Q: The target is a putative pre-16S rRNA nuclease from Eubacteriales.

Target sequence: MKIAGLDVGQARIGIAISDEMEILASSVESYHCKGDIETDARAVSEKLIELGAQKIVIGLPKNMNGTEGPAAEKCRAFGEMLGKFLDIEQVYSDERLTTVQAQRTLIGANVSRKKRKNVVDKLAAQLILQNYLDAQGVMR

Starting minibinder: QSREEIAEMTLAIIEGLNITLSKLYNEGKKAKDEGDDERFEYLFSIIRELKEELKANIREFLALQ

Predicted starting complex, target first:
Amino acid sequence: MKIAGLDVGQARIGIAISDEMEILASSVESYHCKGDIETDARAVSEKLIELGAQKIVIGLPKNMNGTEGPAAEKCRAFGEMLGKFLDIEQVYSDERLTTVQAQRTLIGANVSRKKRKNVVDKLAAQLILQNYLDAQGVMR
Amino acid sequence: QSREEIAEMTLAIIEGLNITLSKLYNEGKKAKDEGDDERFEYLFSIIRELKEELKANIREFLALQ
Repeated sequence: MKIAGLDVGQARIGIAISDEMEILASSVESYHCKGDIETDARAVSEKLIELGAQKIVIGLPKNMNGTEGPAAEKCRAFGEMLGKFLDIEQVYSDERLTTVQAQRTLIGANVSRKKRKNVVDKLAAQLILQNYLDAQGVMR
Repeated sequence: QSREEIAEMTLAIIEGLNITLSKLYNEGKKAKDEGDDERFEYLFSIIRELKEELKANIREFLALQ
């Protein structure tokens, strides 16, 4: 089946899709959020239908201690809204956040690289999905 | 090597790996469709190794952002 991967961010949502044999994840696009969760979920659902997705893997950015913060809450709220427009299986993939300090350092160092943001989101979604696909094969 | 230069090199590696993996996948699918199980298993073993390199390079690229 085709499986979609989502990296749900504040301003953008990265989208990736698998092949039918569930071997390779490929990056698709970075969706730019309009700021309204219903509008954004509808738009993403239309893209996932177009891609032929039959399952969705959503990255869940947990804190390093395993607790869920505001980012994880946003991901769950988005997945819930998405389910109203697209009735297919959703799985949350546990992603540990890198330390907040390391993330802030990287952001500061990359101020001049704003135009790469779409690539970053797509690759993050691809990595989420590829990790999921490979973990399913190992468990089998 | 500046952080930007390393990130650009890593992104180029990712792009090359994606292209190579896509080609190997198509060859493996063709081998499977033709019933050439030995070639299918050989190509799939290479795909498995390159997927690990792909994931590692994506992690490195994202860490540099």

A: Every structure and binding outcome here is predicted by computation, not measured.

Q: With that minibinder as the baseline, what do A7G, I58H and L64I do? Binder Ile58, in helix 2, packs against target Leu123, Gln126 and Leu127, while Ala7 grazes target Arg116 and Leu64 grazes Leu106.

A: The design scores far below the baseline, with no reliable bound structure. Polar histidine may suit the leucine patch poorly, and glycine may loosen helix 1, but the effects cannot be separated.

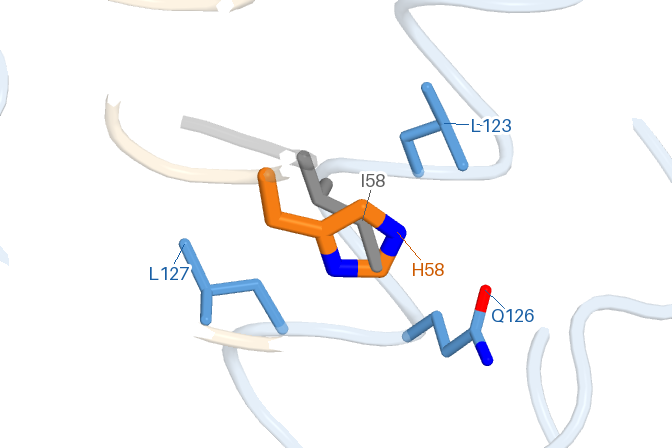
I58H beside target Leu123, Gln126 and Leu127, with the old side chain gray, the new one orange and target residues blue. Dashes in these pictures mark polar contacts in a single prediction; only those that persist from model to model count as bonds in the text.

Q: What about K32L, I47F and Q65D? Binder Lys32 brushes target Met21, Ile47 brushes target Ile23 and Leu24, and the terminal Gln65 rests on target Val120.

A: Predicted binding is greatly reduced, and the binder's placement becomes uncertain. Phenylalanine might crowd the target's Ile23 loop, though there are no dependable contacts to check.

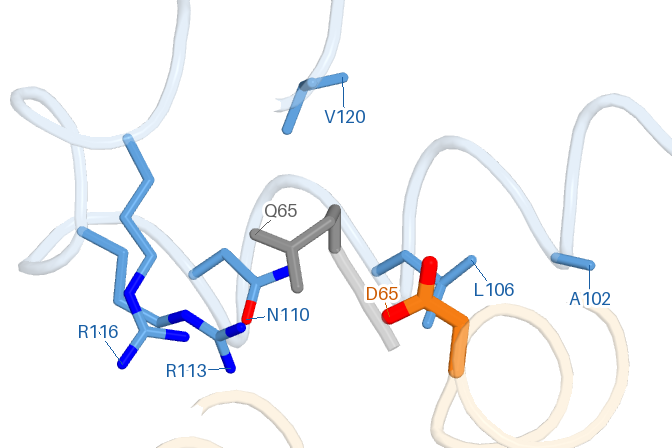
Q65D overlaid on the earlier pose, near target Arg113, Arg116 and Val120.

Q: And E8Q, Y25F and K51Q? Binder Glu8 has no steady partner. Tyr25 hydrogen-bonds to target Asp19 and packs along its loop. Lys51 hydrogen-bonds to the target's Ile23 backbone, lies against Leu24 and forms a salt bridge with Asp134.

A: This is a large predicted loss, with no trustworthy pose. Phenylalanine lacks the hydroxyl and glutamine lacks the charge, so two polar anchors probably go together.

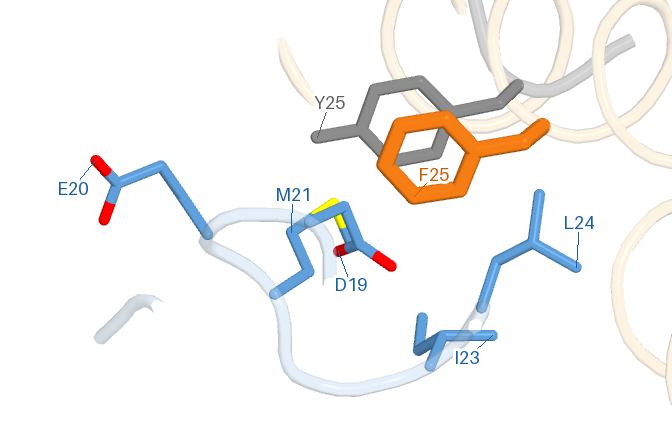
Y25F beside target Asp19, Met21, Ile23 and Leu24.

Q: How do R3E, L62M and Q65A fare? Binder Arg3 lies on target Leu106, Leu62 on target Val120 and Ala124, and Gln65 on Val120.

A: The design is expected to be a weaker binder. Glu3 finds no partner, Met62 meets target Val100, Gln103, Ile107 and Ala124, and Ala65 makes only glancing contacts. Binder Tyr25 also loses target Ile23, and Arg59 loses Leu127. Giving up the packing on Val120 may be part of the cost.

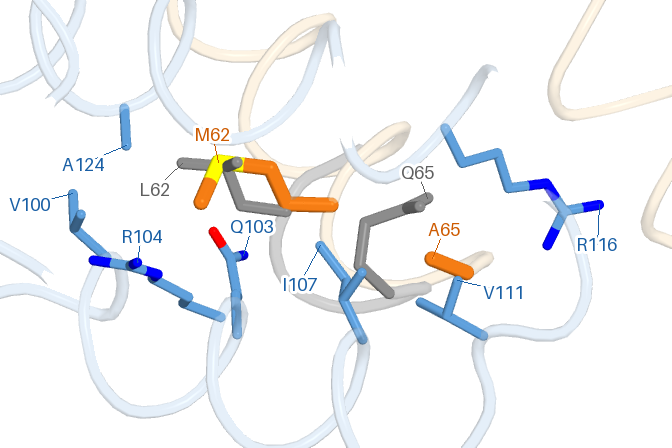
L62M and Q65A among target Val100, Gln103, Ile107 and Ala124.

Q: What happens with R3Y, L64F and Q65D? The original residues touch target Leu106, Leu106 lightly, and Val120, respectively.

A: It scores below the baseline. Binder Tyr3 packs on target Ile107, Phe64 skims Arg104 and Arg116, and Asp65 keeps Val120 while forming a salt bridge with Arg116. Binder Glu4 also gains target Asn110. These favorable-looking contacts do not explain the loss.

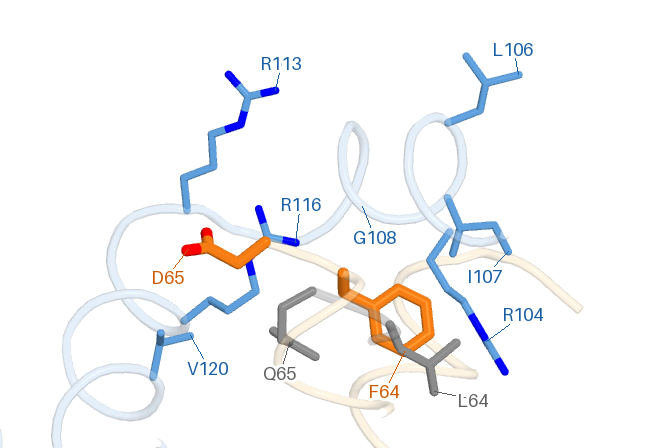
Q65D and L64F near target Arg104, Arg116 and Val120.

Q: And R3Q, E8D and A63L? Of the three binder residues replaced, only Arg3 holds a steady contact, with target Leu106.

A: Predicted binding is essentially unchanged, so the baseline stays. Gln3 and Asp8 have no stable partners, Leu63 reaches target Thr99, and binder Arg59 leaves target Leu127. The lost contacts may be minor, or the new one may offset them.

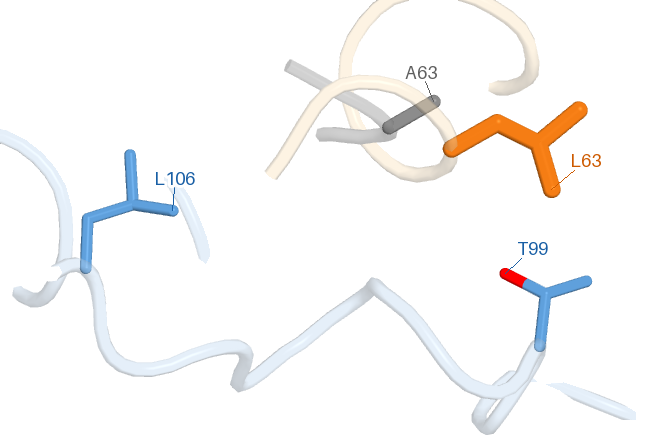
A63L with target Thr99 and Leu106.

Q: What do E4D and L50G do? Binder Glu4, early in helix 1, forms salt bridges with target Arg113 and Arg116. Leu50, in helix 2, has no steady target contact.

A: They bring a predicted gain, and both carry into the new baseline. Asp4 keeps the salt bridges, and Gly50 has no partner. Elsewhere, binder Phe40 gains packing on target Met21, and Lys51 on Gln130 and Asp134. The shorter side chains may let the helices settle differently, but neither substitution can take sole credit.

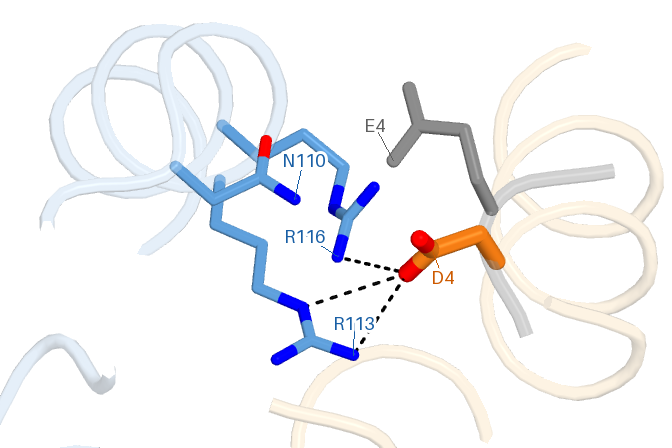
E4D beside target Asn110, Arg113 and Arg116.

Q: What about D4T, S22N and K32N? Binder Asp4 pairs with those two arginines, while Ser22 grazes target Leu24 and Lys32 grazes Met21.

A: The design is predicted to bind more weakly. Thr4 only brushes target Asn110, and both asparagines remain marginal contacts. Binder Lys51 gains packing on target Ile23, but Gln65 loses a hydrogen bond to Arg116. Removing the negative charge opposite the arginines is a likely contributor.

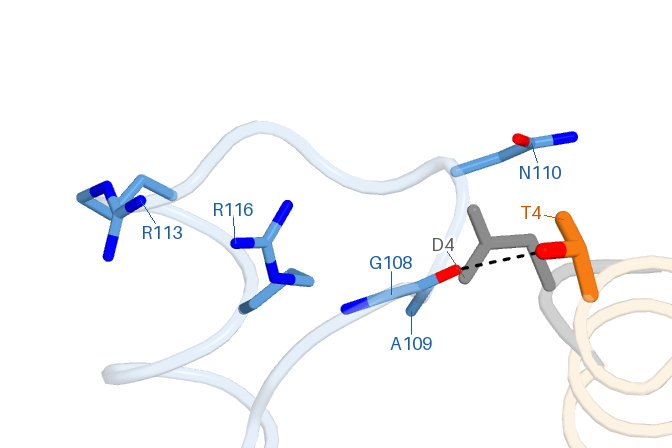
D4T near target Asn110, Arg113 and Arg116.

Q: How do L54F, F61I and L62Y fare in helix 2? Binder Leu54 brushes target Gln126, Phe61 packs on target Leu123, and Leu62 sits against target Val100, Val120 and Ala124.

A: Predicted binding drops sharply, and no convincing complex emerges. Tyrosine may be too large and polar for the patch that leucine fits, while isoleucine offers Leu123 less surface than an aromatic ring.

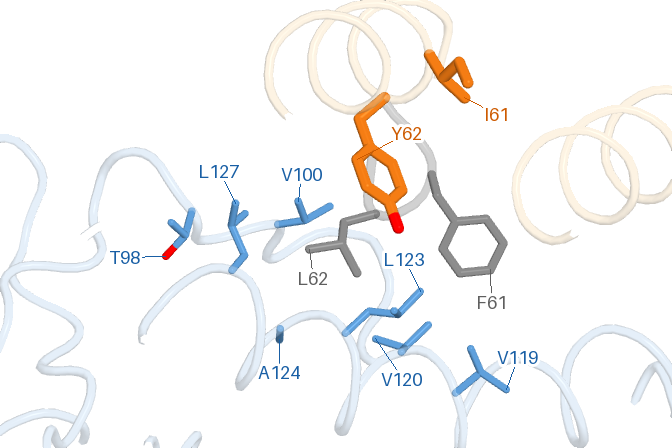
L62Y and F61I overlaid on the earlier pose, with target Val100, Val120, Leu123 and Ala124.

Q: And D4N, E52K and F61H? Binder Asp4 bridges to the target arginines, Glu52 sits near the like-charged target Asp134, and Phe61 lies on target Leu123.

A: It scores far below the baseline. Asn4 merely skims target Arg116, His61 skims Leu123, and Lys52 has no partner. Binder Lys55 gains a hydrogen bond to target Asn131 as Gln65 loses its bond to Arg116. Any relief of repulsion seems outweighed by lost salt bridges and hydrophobic packing.

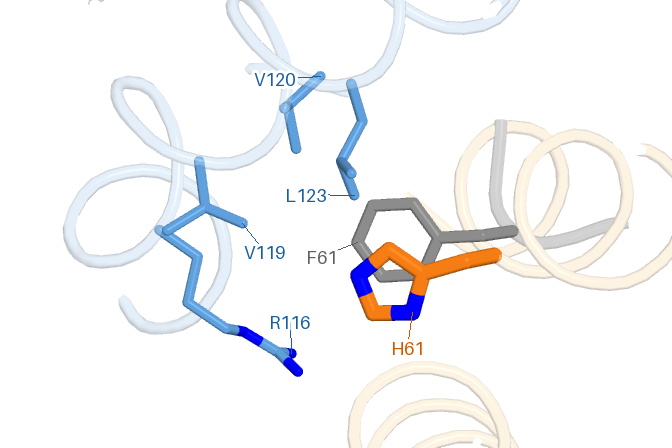
F61H beside target Val119, Val120 and Leu123.

Q: What do I19R, G28L and F44Y do? Binder Ile19 and Gly28, in helix 1, lack steady target contacts, and Phe44, in helix 2, packs on target Ile23.

A: Predicted binding is improved, and all three join the baseline. Leu28 packs on target Met21, Tyr44 lightly touches Ile23, and Arg19 has no partner. Binder Lys32 gains packing on Met21, and Lys51 on Ile23. Better cover of this hydrophobic loop is a plausible reason, as is leucine's greater helix preference over glycine.

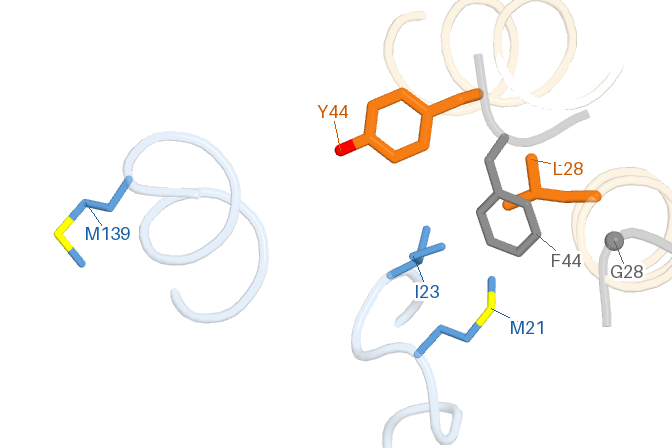
F44Y and G28L with target Met21, Ile23 and Met139.

Q: What about E15Q and G16A? Neither helix 1 residue steadily touches the target.

A: The design is expected to be a weaker binder. The replacements make no steady contacts either, although binder Phe61 gains target Val119. The interface offers no clear explanation.

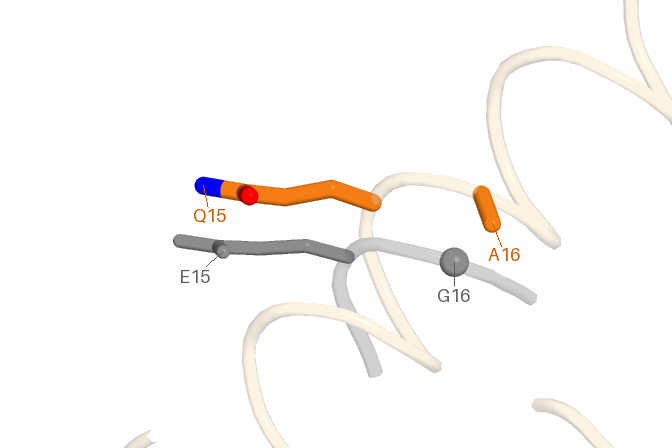
E15Q and G16A, with no target residue close enough to draw.

Q: And E15Q paired with E49G? Binder Glu49, in helix 2, also lacks a target partner.

A: This scores about level with the baseline, which is kept. Neither new residue engages the target. Binder Lys29 gains target Met21, while Lys51 loses packing on Ile23. E15Q appears tolerable here, casting suspicion on G16A in the previous design, though neither is tested alone.

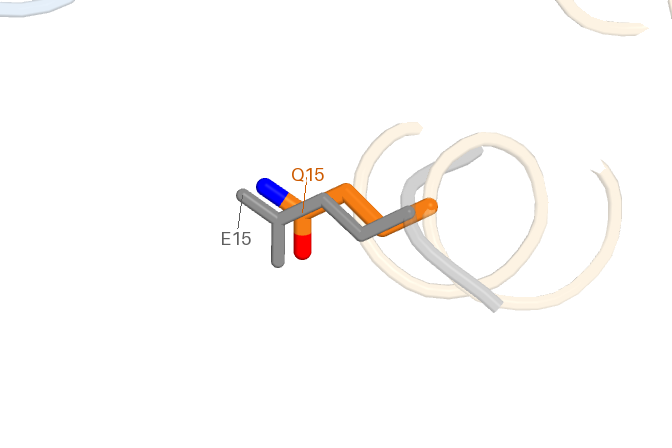
E15Q, with no target residue within drawing range.

Q: How do I6R, T20R and Y42F fare? Binder Ile6 and Thr20 lie in helix 1 and Tyr42 in helix 2, all without steady target contacts.

A: The design is predicted to bind more tightly and becomes the baseline. The new residues have no partners either, but binder Glu8 gains a hydrogen bond to target Ser112, and Phe61 packs on Val119. The benefit is presumably indirect, perhaps through the binder's fold or overall charge.

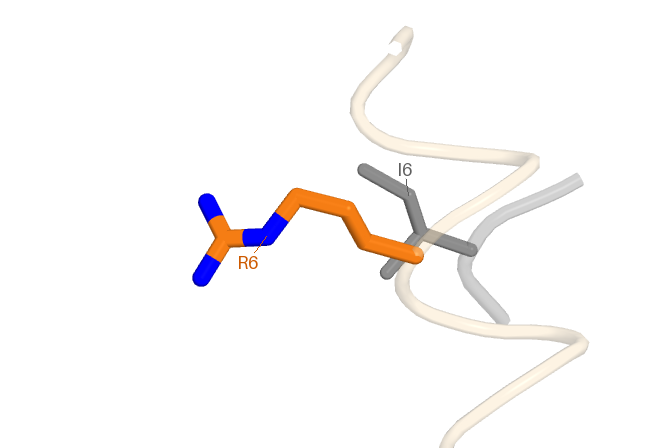
I6R, with no target residue near enough to show.

Q: What happens with L11Y, K51E and K55Y? Binder Leu11 packs on target Val119. Lys51 and Lys55 both form salt bridges with target Asp134, with Lys51 also holding the Ile23 loop and Lys55 lying along Leu127 and Gln130.

A: The result is a large predicted loss, without a credible pose. Both positive partners of Asp134 are gone and one is replaced by an acid, which probably repels it. Tyr11 may add crowding.

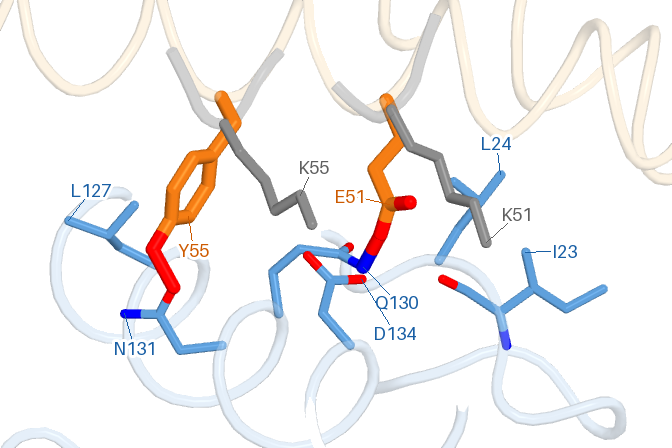
K51E and K55Y near target Ile23, Leu127, Gln130 and Asp134.

Q: And Y44L with K55H? In this baseline, binder Tyr44 packs on target Ile23, and Lys55 touches Leu127 and Gln130 while pairing with Asp134.

A: Predicted binding is much reduced. His55 keeps the packing but not the salt bridge, and Leu44 trades Ile23 for target Met139. Binder Leu28 packs on target Met21, but Glu8 loses Ser112 and Ile58 loses Gln126. Histidine, shorter and mostly neutral, is likely a poor stand-in for lysine, though Y44L may share the blame.

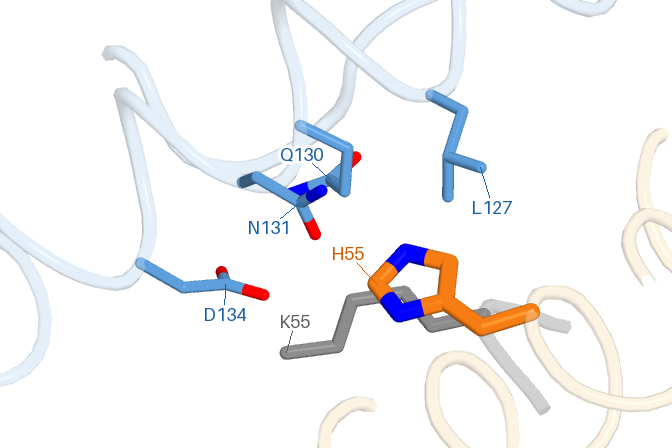
K55H beside target Leu127, Gln130, Asn131 and Asp134.

Q: What do A12P and E34D do? Neither binder residue, both in helix 1, has a steady target contact.

A: Predicted binding is about the same, and the baseline stands. Neither replacement engages the target. Proline usually disrupts helices, so this tolerance is surprising, and the contacts do not account for it.

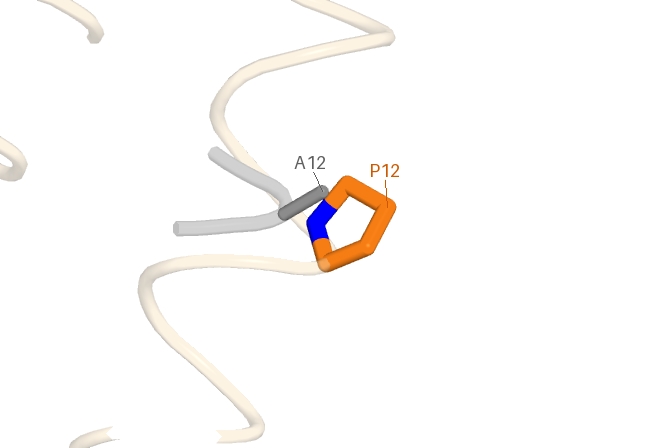
A12P, with no target residue close enough to draw.

Q: Which design is best overall?

A: The one carrying E4D, I6R, I19R, T20R, G28L, Y42F, F44Y and L50G. It scores far above the starting minibinder, with a confidently predicted interface.

Final sequence: QSRDERAEMTLAIIEGLNRRLSKLYNELKKAKDEGDDERFEFLYSIIREGKEELKANIREFLALQ

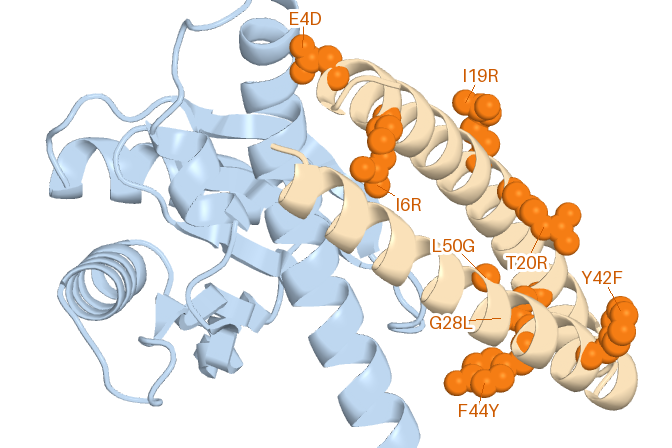
The final complex, with the target pale blue, the binder pale orange and side chains that differ from the start as orange spheres.

Q: What does this target want from a binder?

A: The predictions favor a hydrophobic center flanked by complementary charges. Binder Leu11, Ile14, Ile58, Phe61 and Leu62 cover the target helix bearing Val119, Val120, Leu123, Ala124 and Leu127, with Asn18 hydrogen-bonding to target Gln126. On one side, an acid at binder position 4 meets target Arg113 and Arg116, supported by Gln65 bonding to Arg116 and Glu8 to Ser112. On the other, lysines at 51 and 55 meet target Asp134. The target loop from Asp19 to Leu24 takes a hydrogen bond from binder Tyr25 and packing from Leu21, Lys32 and an aromatic residue at 44.

Since substitutions come in groups, single-position lessons are inferences. Still, the predictions favor keeping the charges at 4, 51 and 55 and the hydroxyl at 25, and avoiding histidine at 58 or 61 and bulky tyrosine at 11 or 62. They also favor exploring positions that never touch the target, while judging the whole interface, since a new contact alone does not ensure a predicted gain.